Engineer: What surface does this minibinder cover on its target, a bacterial DNA ligase D 3'-phosphoesterase domain-containing protein?

The target sequence is: MSKNKQLKDYQQKRDFRKTKEPQGTTSKKKEHIFVIQKHDASHLHYDFRLQNDNVLISWAIPKGLSTAANKKRLAIRTEDHPLDYAKFEGIIPEGEYGAGTVMVWDFGHYELIEDKKPMEKALKEGALKFFLHGEKIKGGYAMARTQQKKDKEQWVIFKLDDDEADARKNPVSTKPNSVLTGRSLNEIAKEEKKDE

The 83-residue starting binder is: MEVEVTDVIFGGTYIEDFDDMDTKELIELLREEKDDEAEKILEKYFTGGKPEVQGYEFNDNGILVVLVDVNNELVYILMIPVN

Predicted starting complex, target first:
């Protein structure tokens, strides 16, 4: 089992005897990947993750990302995930944290925009701007932490007004399947239950 | 019921008094993912335009967090106690 302190919360919330989720190892990689995982839990949501060093900085975005310029969507900061979680598709069993079906909905690379700060400092300050180079989601986005006093993990995410902005598109609705396997959530659930 | 409201655009957090039955209905509707019906309830509290629910979460602290967009111009976060 990995002893990485950044993954402490992720590992403490899970019983790896029951879930097929990776336990997580740390490896030094020089990539900047992003992933959006579609998660059919108690409520359908999208998990947005940005690689920083050997972990995935993570938010839950209930409605997913919009392509319409300046449209704000709720984003909730969640625990860091291990890097090898980025391509996880499968079922998290009932009774486990986050029970439900997980799909890799989008995958690609990102760059920080006009930010010479380390990611850790940007997260502490509560402001990020980045470009996404995904199969489904492309272009500039911004995230900002809100000024809530009761719950400090609340952020907003919105599309920046650049050439990739398009209010007429809704990839969340029109491109529902996995970019890795082409499967729908139902297909993943059926195929993974057969392997039990 | 007292609902904490944060104005995301102009800043500031304040308390609004929501009808207890409205909050109960909002909670039920959003548990069932009936966003459009929840938006109809919210019209009573956002009279300057059509409210749209742009995300919500039932958190571990017993609070329903809702992001509401009014006419793509004003954005609010509501903190609604569930229990």
């Amino acid at each position: 089992m990995s002893k990485n302190k950044q993954l402490k919360d992720y590992q403490q919330k899970r019983d790896f005897r029951k879930t097929k989720e990776p336990q997580g190892t740390t490896s030094k990689k020089k990539e900047h990947i992003f992933v959006i995982q579609k998660h059919d839990a108690s409520h359908l949501h999208y998990d947005f993750r940005l690689q920083n060093d050997n972990v995935l900085i993570s938010w839950a975005i209930p409605k997913g990302l919009s392509t319409a310029a300046n449209k704000k969507r709720l984003a909730i900061r969640t625990e860091d995930h291990p890097l090898d979680y980025a391509k996880f598709e499968g079922i998290i069993p009932e009774g486990e944290y986050g029970a439900g079906t997980v799909m890799v909905w989008d995958f690609g690379h990102y760059e920080l925009i006009e930010d010479k700060k380390p990611m850790e400092k940007a997260l502490k300050e509560g402001a990020l701007k980045f470009f996404l180079h995904g199969e489904k989601i492309k272009g500039g986005y911004a995230m900002a932490r809100t000024q809530q006093k009761k719950d400090k993990e609340q952020w907003v995410i919105f599309k920046l007004d650049d050439d990739e902005a398009d209010a007429r598109k809704n990839p969340v609705s029109t491109k529902p399947n996995s970019v890795l396997t082409g499967r729908s959530l139902n297909e993943i659930a059926k195929e993974e239950k057969k392997d039990e | 019921m007292e609902v904490e409201v944060t104005d995301v655009i102009f800043g500031g957090t304040y308390i609004e008094d929501f009808d207890d039955m409205d909050t109960k209905e909002l909670i039920e509707l959003l548990r069932e993912e009936k966003d459009d019906e929840a938006e109809k309830i919210l019209e009573k509290y956002f009279t300057g335009g059509k409210p749209e629910v742009q995300g919500y979460e039932f958190n571990d602290n017993g609070i329903l967090v809702v992001l509401v967009d009014v006419n793509n111009e004003l954005v609010y976060i509501l903190m609604i106690p569930v229990n």

Analyst: It covers several strands and neighbouring loops, where the target presents hydrophobic L74, I76 and V156, basic K63, K71, K72 and R73, and polar H43, T146 and Q154. All structures and outcomes here are computed, and none is confirmed by experiment. Each round is compared with the parent sequence, the best design up to that point.

Engineer: What happens with D69Q, in the binder's fourth strand?

Analyst: Predicted binding is far weaker. D69 only grazes target K71, and the variant has no reliable pose. Losing a negative charge near lysines might matter in this sequence, but the contacts don't settle it.

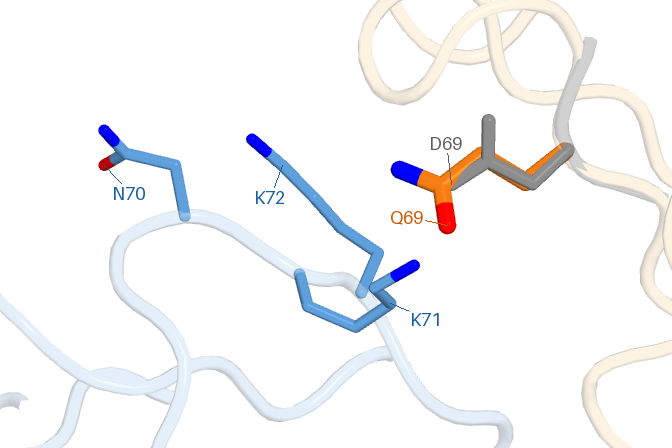
D69Q is overlaid on the earlier pose, with the old side chain gray, the new one orange, and target N70, K71 and K72 blue. Each close-up shows one of several predicted models, with close polar atoms joined by dashes; only those that persist from model to model count as bonds in the text.

Engineer: And T13K, in the second strand?

Analyst: It ranks worse. T13 has no consistent partner on the target, and the lysine variant cannot be placed with confidence. Added positive charge may suit this basic surface poorly, though no contact shows that.

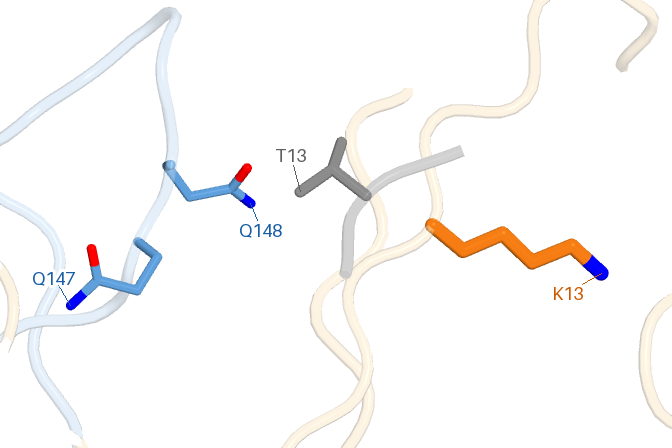
T13K is laid onto the earlier pose beside target Q147 and Q148.

Engineer: How does I77V fare in the fifth strand?

Analyst: The change is predicted to impair binding. I77 rests against target T146, whereas valine leaves the pose uncertain. Being a carbon shorter, it probably fills that space less well.

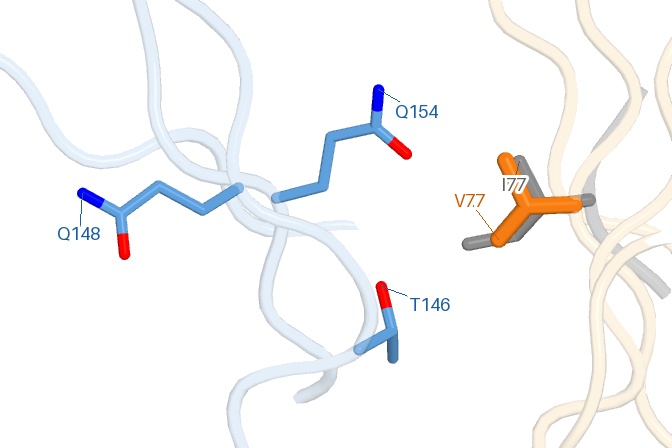
I77V is shown with target T146, Q148 and Q154.

Engineer: What about N72D, in a binder loop?

Analyst: It ranks far worse, so the starting design remains the parent sequence. Binder N72 brushes target K71, and the aspartate variant has no dependable pose. An acid near a lysine looks attractive, so the contacts leave this unexplained.

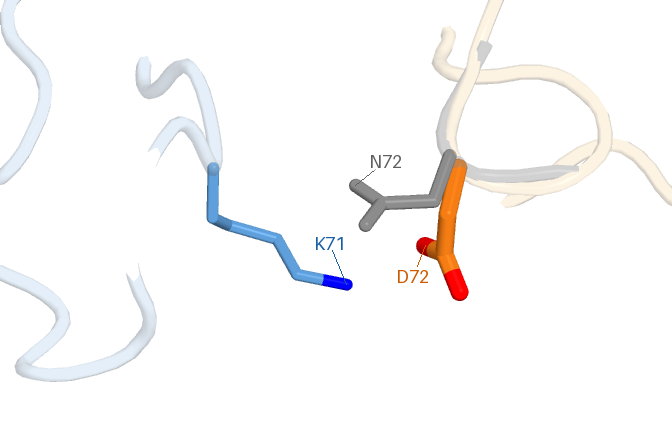
N72D is superimposed on the earlier pose near target K71.

Engineer: What does M79N do in the fifth strand?

Analyst: Predicted binding is stronger, and the change is carried forward. Methionine hardly reaches target Q148 and Q154, while asparagine hydrogen-bonds to Q154. A short amide plausibly suits these polar neighbours better. Elsewhere, binder T6 gains a hydrogen bond to target Q147 and binder V8 settles against target V156, which may contribute.

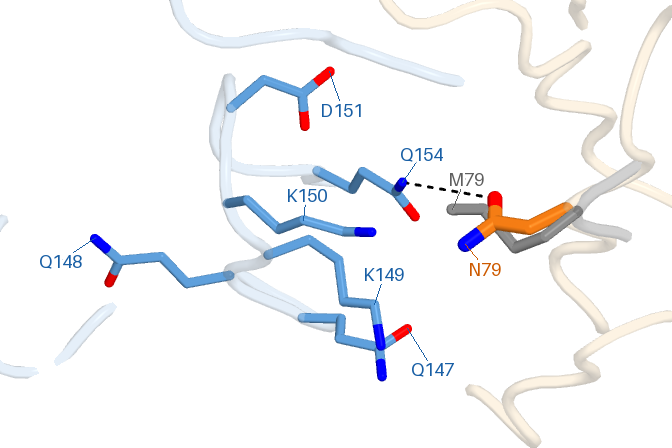
M79N appears among target Q147, Q148, K149, K150, D151 and Q154.

Engineer: And D69Q on this parent sequence?

Analyst: Here it ranks far better and is kept. Aspartate only skims target K71 and K72, but glutamine lies against K72 and hydrogen-bonds to the backbone of target N70 and K72. It reaches farther and can donate hydrogen bonds, which aspartate cannot. Binder Q54, N72 and I77 gain packing against target K72, N70 and Q154, respectively, although binder E52 loses its salt bridge to target K71. Only M79N separates this variant from the one in the first round, so the benefit appears to depend on N79, perhaps through how it seats the binder.

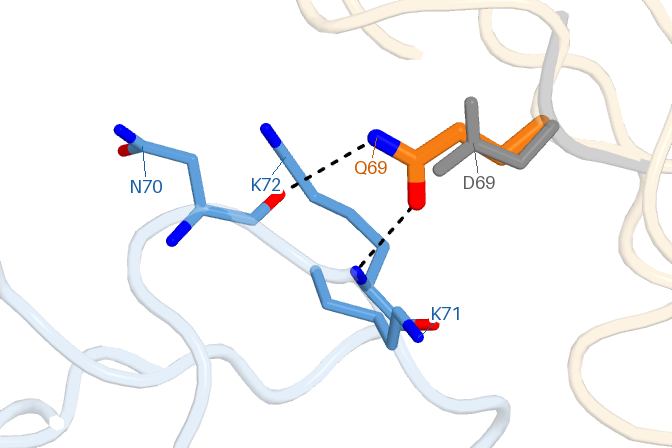
D69Q is shown beside target N70, K71 and K72.

Engineer: How about the loop change E33L?

Analyst: It is predicted to be very damaging. Glutamate hydrogen-bonds to target H43, which leucine scarcely touches. The nonpolar side chain cannot accept that bond, a likely reason for the drop. Some packing against target N70 and K71 also disappears, though binder E52 regains its salt bridge.

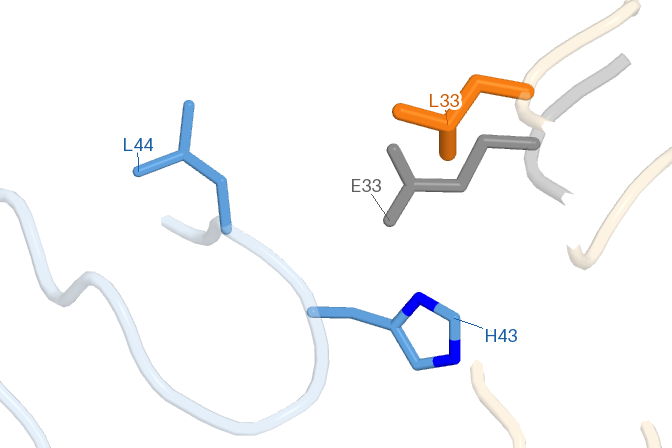
E33L is drawn with target H43 and L44.

Engineer: Back in the fifth strand, what comes of I77Y?

Analyst: Predicted binding is much weaker. Isoleucine now sits against target T146 and Q154, and tyrosine gives no trustworthy pose. Its ring may be too bulky. Together with the valine result, this suggests a space closely matched to isoleucine.

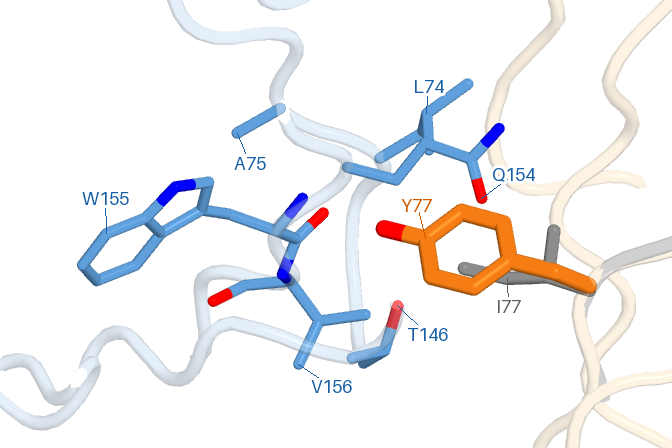
I77Y is overlaid on the earlier pose with target residues including L74, T146, Q154 and V156.

Engineer: And T6S, in the first strand?

Analyst: It is predicted to be tolerated, ranking about the same, and the parent sequence stays. T6 only lightly touches target T146 and Q147 here, and serine has no lasting contact. The pose shifts: binder V3 meets target A127, and binder D7 and V8 meet target F158. Those gains may offset losing the salt bridge from binder E4 to target K149 and the packing of V8 against target T146.

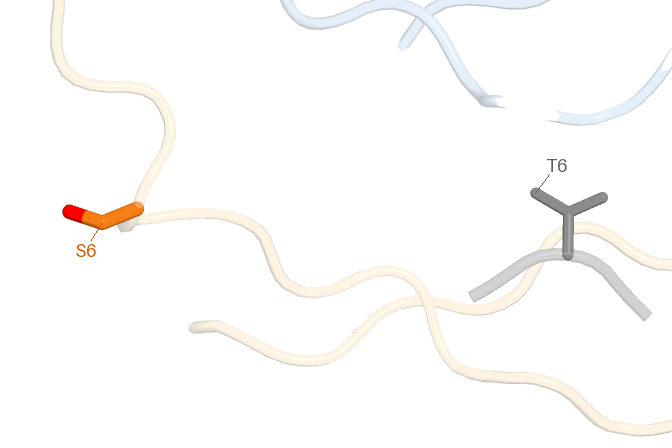
T6S is shown with the old binder laid onto the new pose.

Engineer: What is the outcome for G11D, in the second strand?

Analyst: It ranks worse. Neither residue contacts the target steadily, so the effect is probably indirect, perhaps because glycine allows backbone shapes that aspartate disfavors. In the shifted pose, binder E4 loses target K149 and binder V8 leaves target T146 and V156, while binder E52 pairs with target K71.

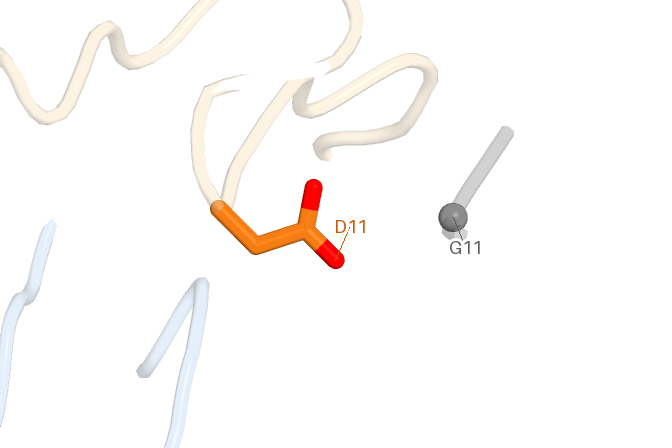
G11D is displayed with the old binder superimposed on the new pose.

Engineer: What about Q54R, in the third strand?

Analyst: That is predicted to impair binding severely. Q54 lies against target K71 and K72, hydrogen-bonds to R73 and pairs backbone to backbone with L74. Arginine still touches K71 but brings positive charge close to both K71 and R73. Repulsion probably drives the accompanying shift in pose, in which binder E4, E33 and V53 lose their links to target K149, H43 and K63, respectively.

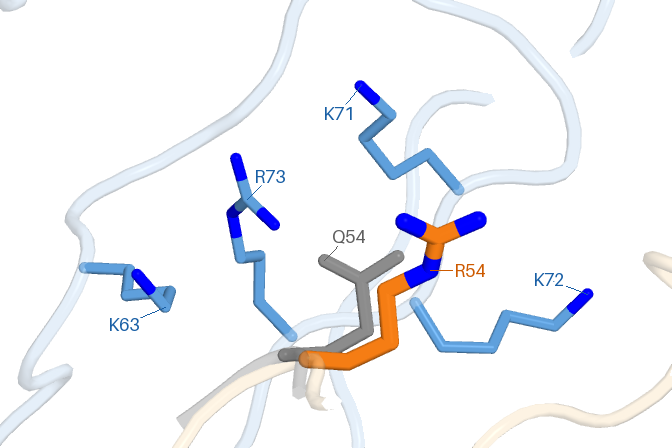
Q54R appears with target K63, K71, K72 and R73.

Engineer: How does V65L do in the fourth strand?

Analyst: Predicted binding is weaker. Valine nestles against target L74 and Q154, while leucine retains only Q154. Although longer, leucine branches farther from the backbone and apparently has a poorer shape for meeting L74.

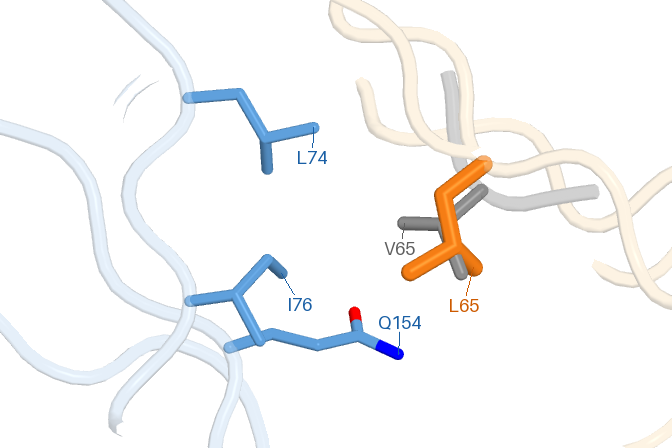
V65L is shown near target L74, I76 and Q154.

Engineer: And V65H at the same position?

Analyst: It ranks far worse. Histidine touches target Q154 and hydrogen-bonds to it, but likewise gives up valine's contact with target L74. Binder N79 loses its own hydrogen bond to Q154, and binder I77 its packing there. The ring seems to displace useful partners, and gains at target K71 and R73 do not compensate.

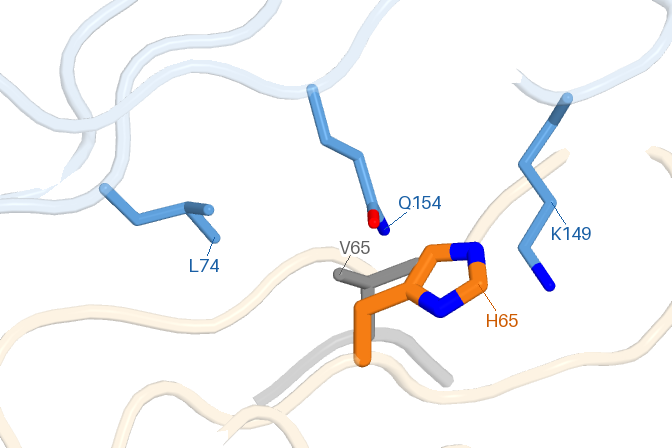
V65H is drawn beside target L74, K149 and Q154.

Engineer: Farther along that strand, what does L67W do?

Analyst: It is predicted to be highly damaging. L67 fits against target K72, R73, L74 and V156, and with tryptophan no convincing pose emerges. Such a surrounded position probably lacks room for the double ring.

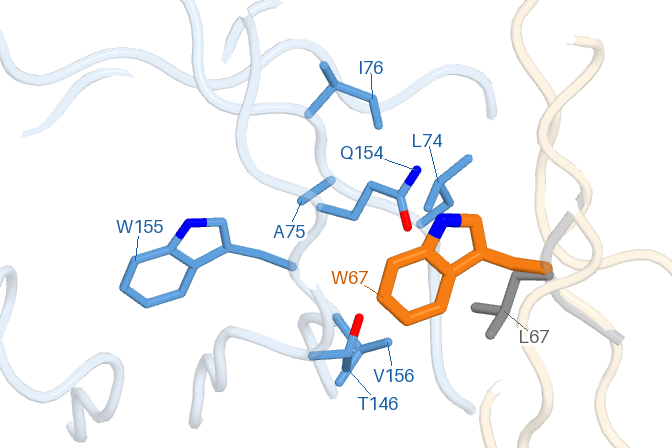
L67W is laid onto the earlier pose among target residues including L74, I76, T146 and V156.

Engineer: What happens with Q69E?

Analyst: Predicted binding is far weaker. Glutamate keeps the packing and backbone hydrogen bond at target K72 and even adds a salt bridge to it, but loses the bond to the backbone of target N70. As with aspartate on the N79 background, the missing amide donor may be the problem. Binder N72 also leaves target N70, and binder E33 loses its hydrogen bond to target H43, despite new packing against target H43 and R73.

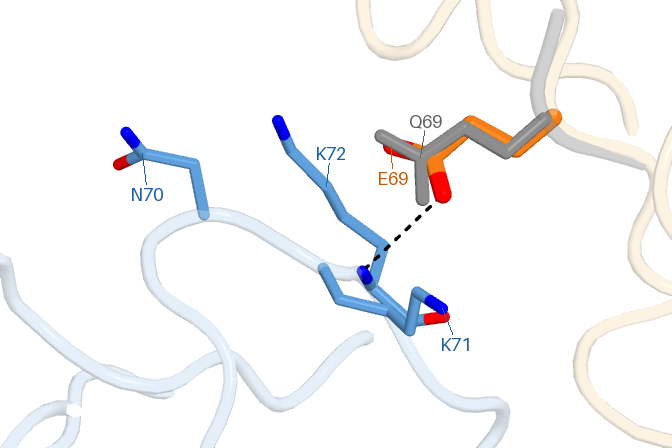
Q69E appears next to target N70, K71 and K72.

Engineer: And L30K, in the first helix?

Analyst: It ranks much worse. L30 makes no regular contact with the target, and the variant's pose is unresolved. Leucine may support the binder's own fold, but the interface contacts offer no explanation.

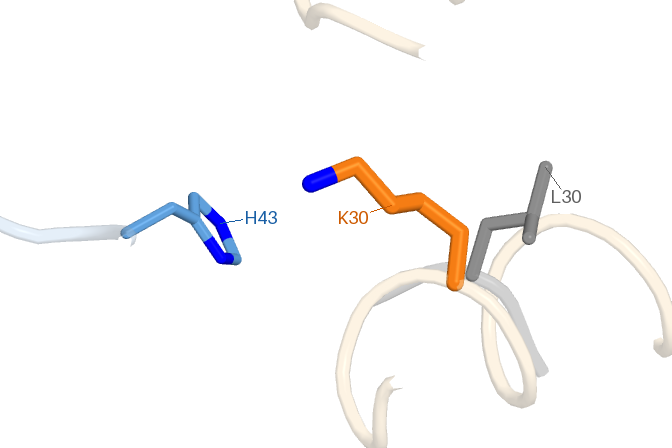
L30K is shown with target H43.

Engineer: How does E57M fare in the third strand?

Analyst: It is predicted to improve binding and joins the parent sequence. Glutamate leans on target I76, while methionine contacts both I76 and P62. A flexible, uncharged side chain probably suits this nonpolar patch better than a carboxylate, which prefers water.

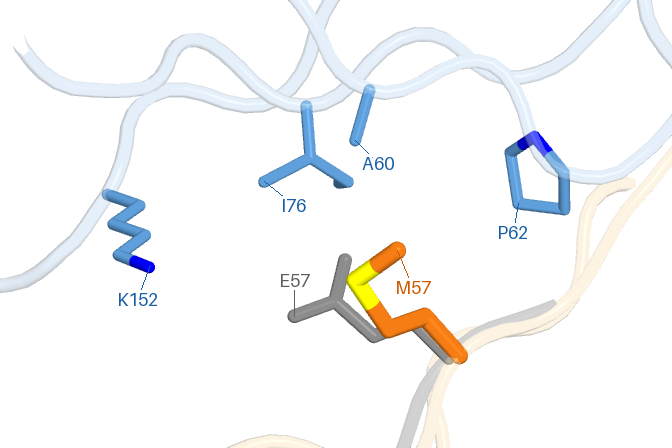
E57M is drawn with target A60, P62, I76 and K152.

Engineer: Which design is best overall?

Analyst: The one carrying E57M/D69Q/M79N, which ranks far better than the start. Its sequence is: MEVEVTDVIFGGTYIEDFDDMDTKELIELLREEKDDEAEKILEKYFTGGKPEVQGYMFNDNGILVVLVQVNNELVYILNIPVN

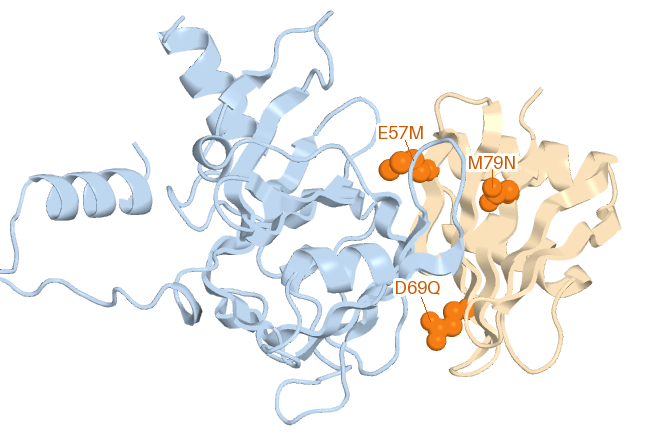
The final complex shows the target in pale blue and the binder in pale orange, with the E57M/D69Q/M79N side chains as orange spheres.

Engineer: What does this target want from a binder?

Analyst: The predictions favor closely fitted hydrophobic side chains on the binder's strands: V65, L67 and I77 over target L74, T146, Q154 and V156, with M57 against target P62 and I76. Around them, they favor neutral amides, with binder Q54 bonding to target R73, binder N79 to target Q154 and, when N79 is present, binder Q69 to the backbone of target N70 and K72. Binder E33 supplies a hydrogen bond to target H43, and binder D35 a salt bridge to target K63, though no round tests D35.

They disfavor large rings at binder positions 65, 67 and 77, and even modest reshaping at 65 or 77. Positive charge near target K71 and R73 is best avoided, yet adding an acid beside that basic stretch ranks poorly too, as N72D and Q69E show. Binder G11, T13 and L30 are also preferred over the charged replacements tried, so a position with little target contact is not necessarily free to change.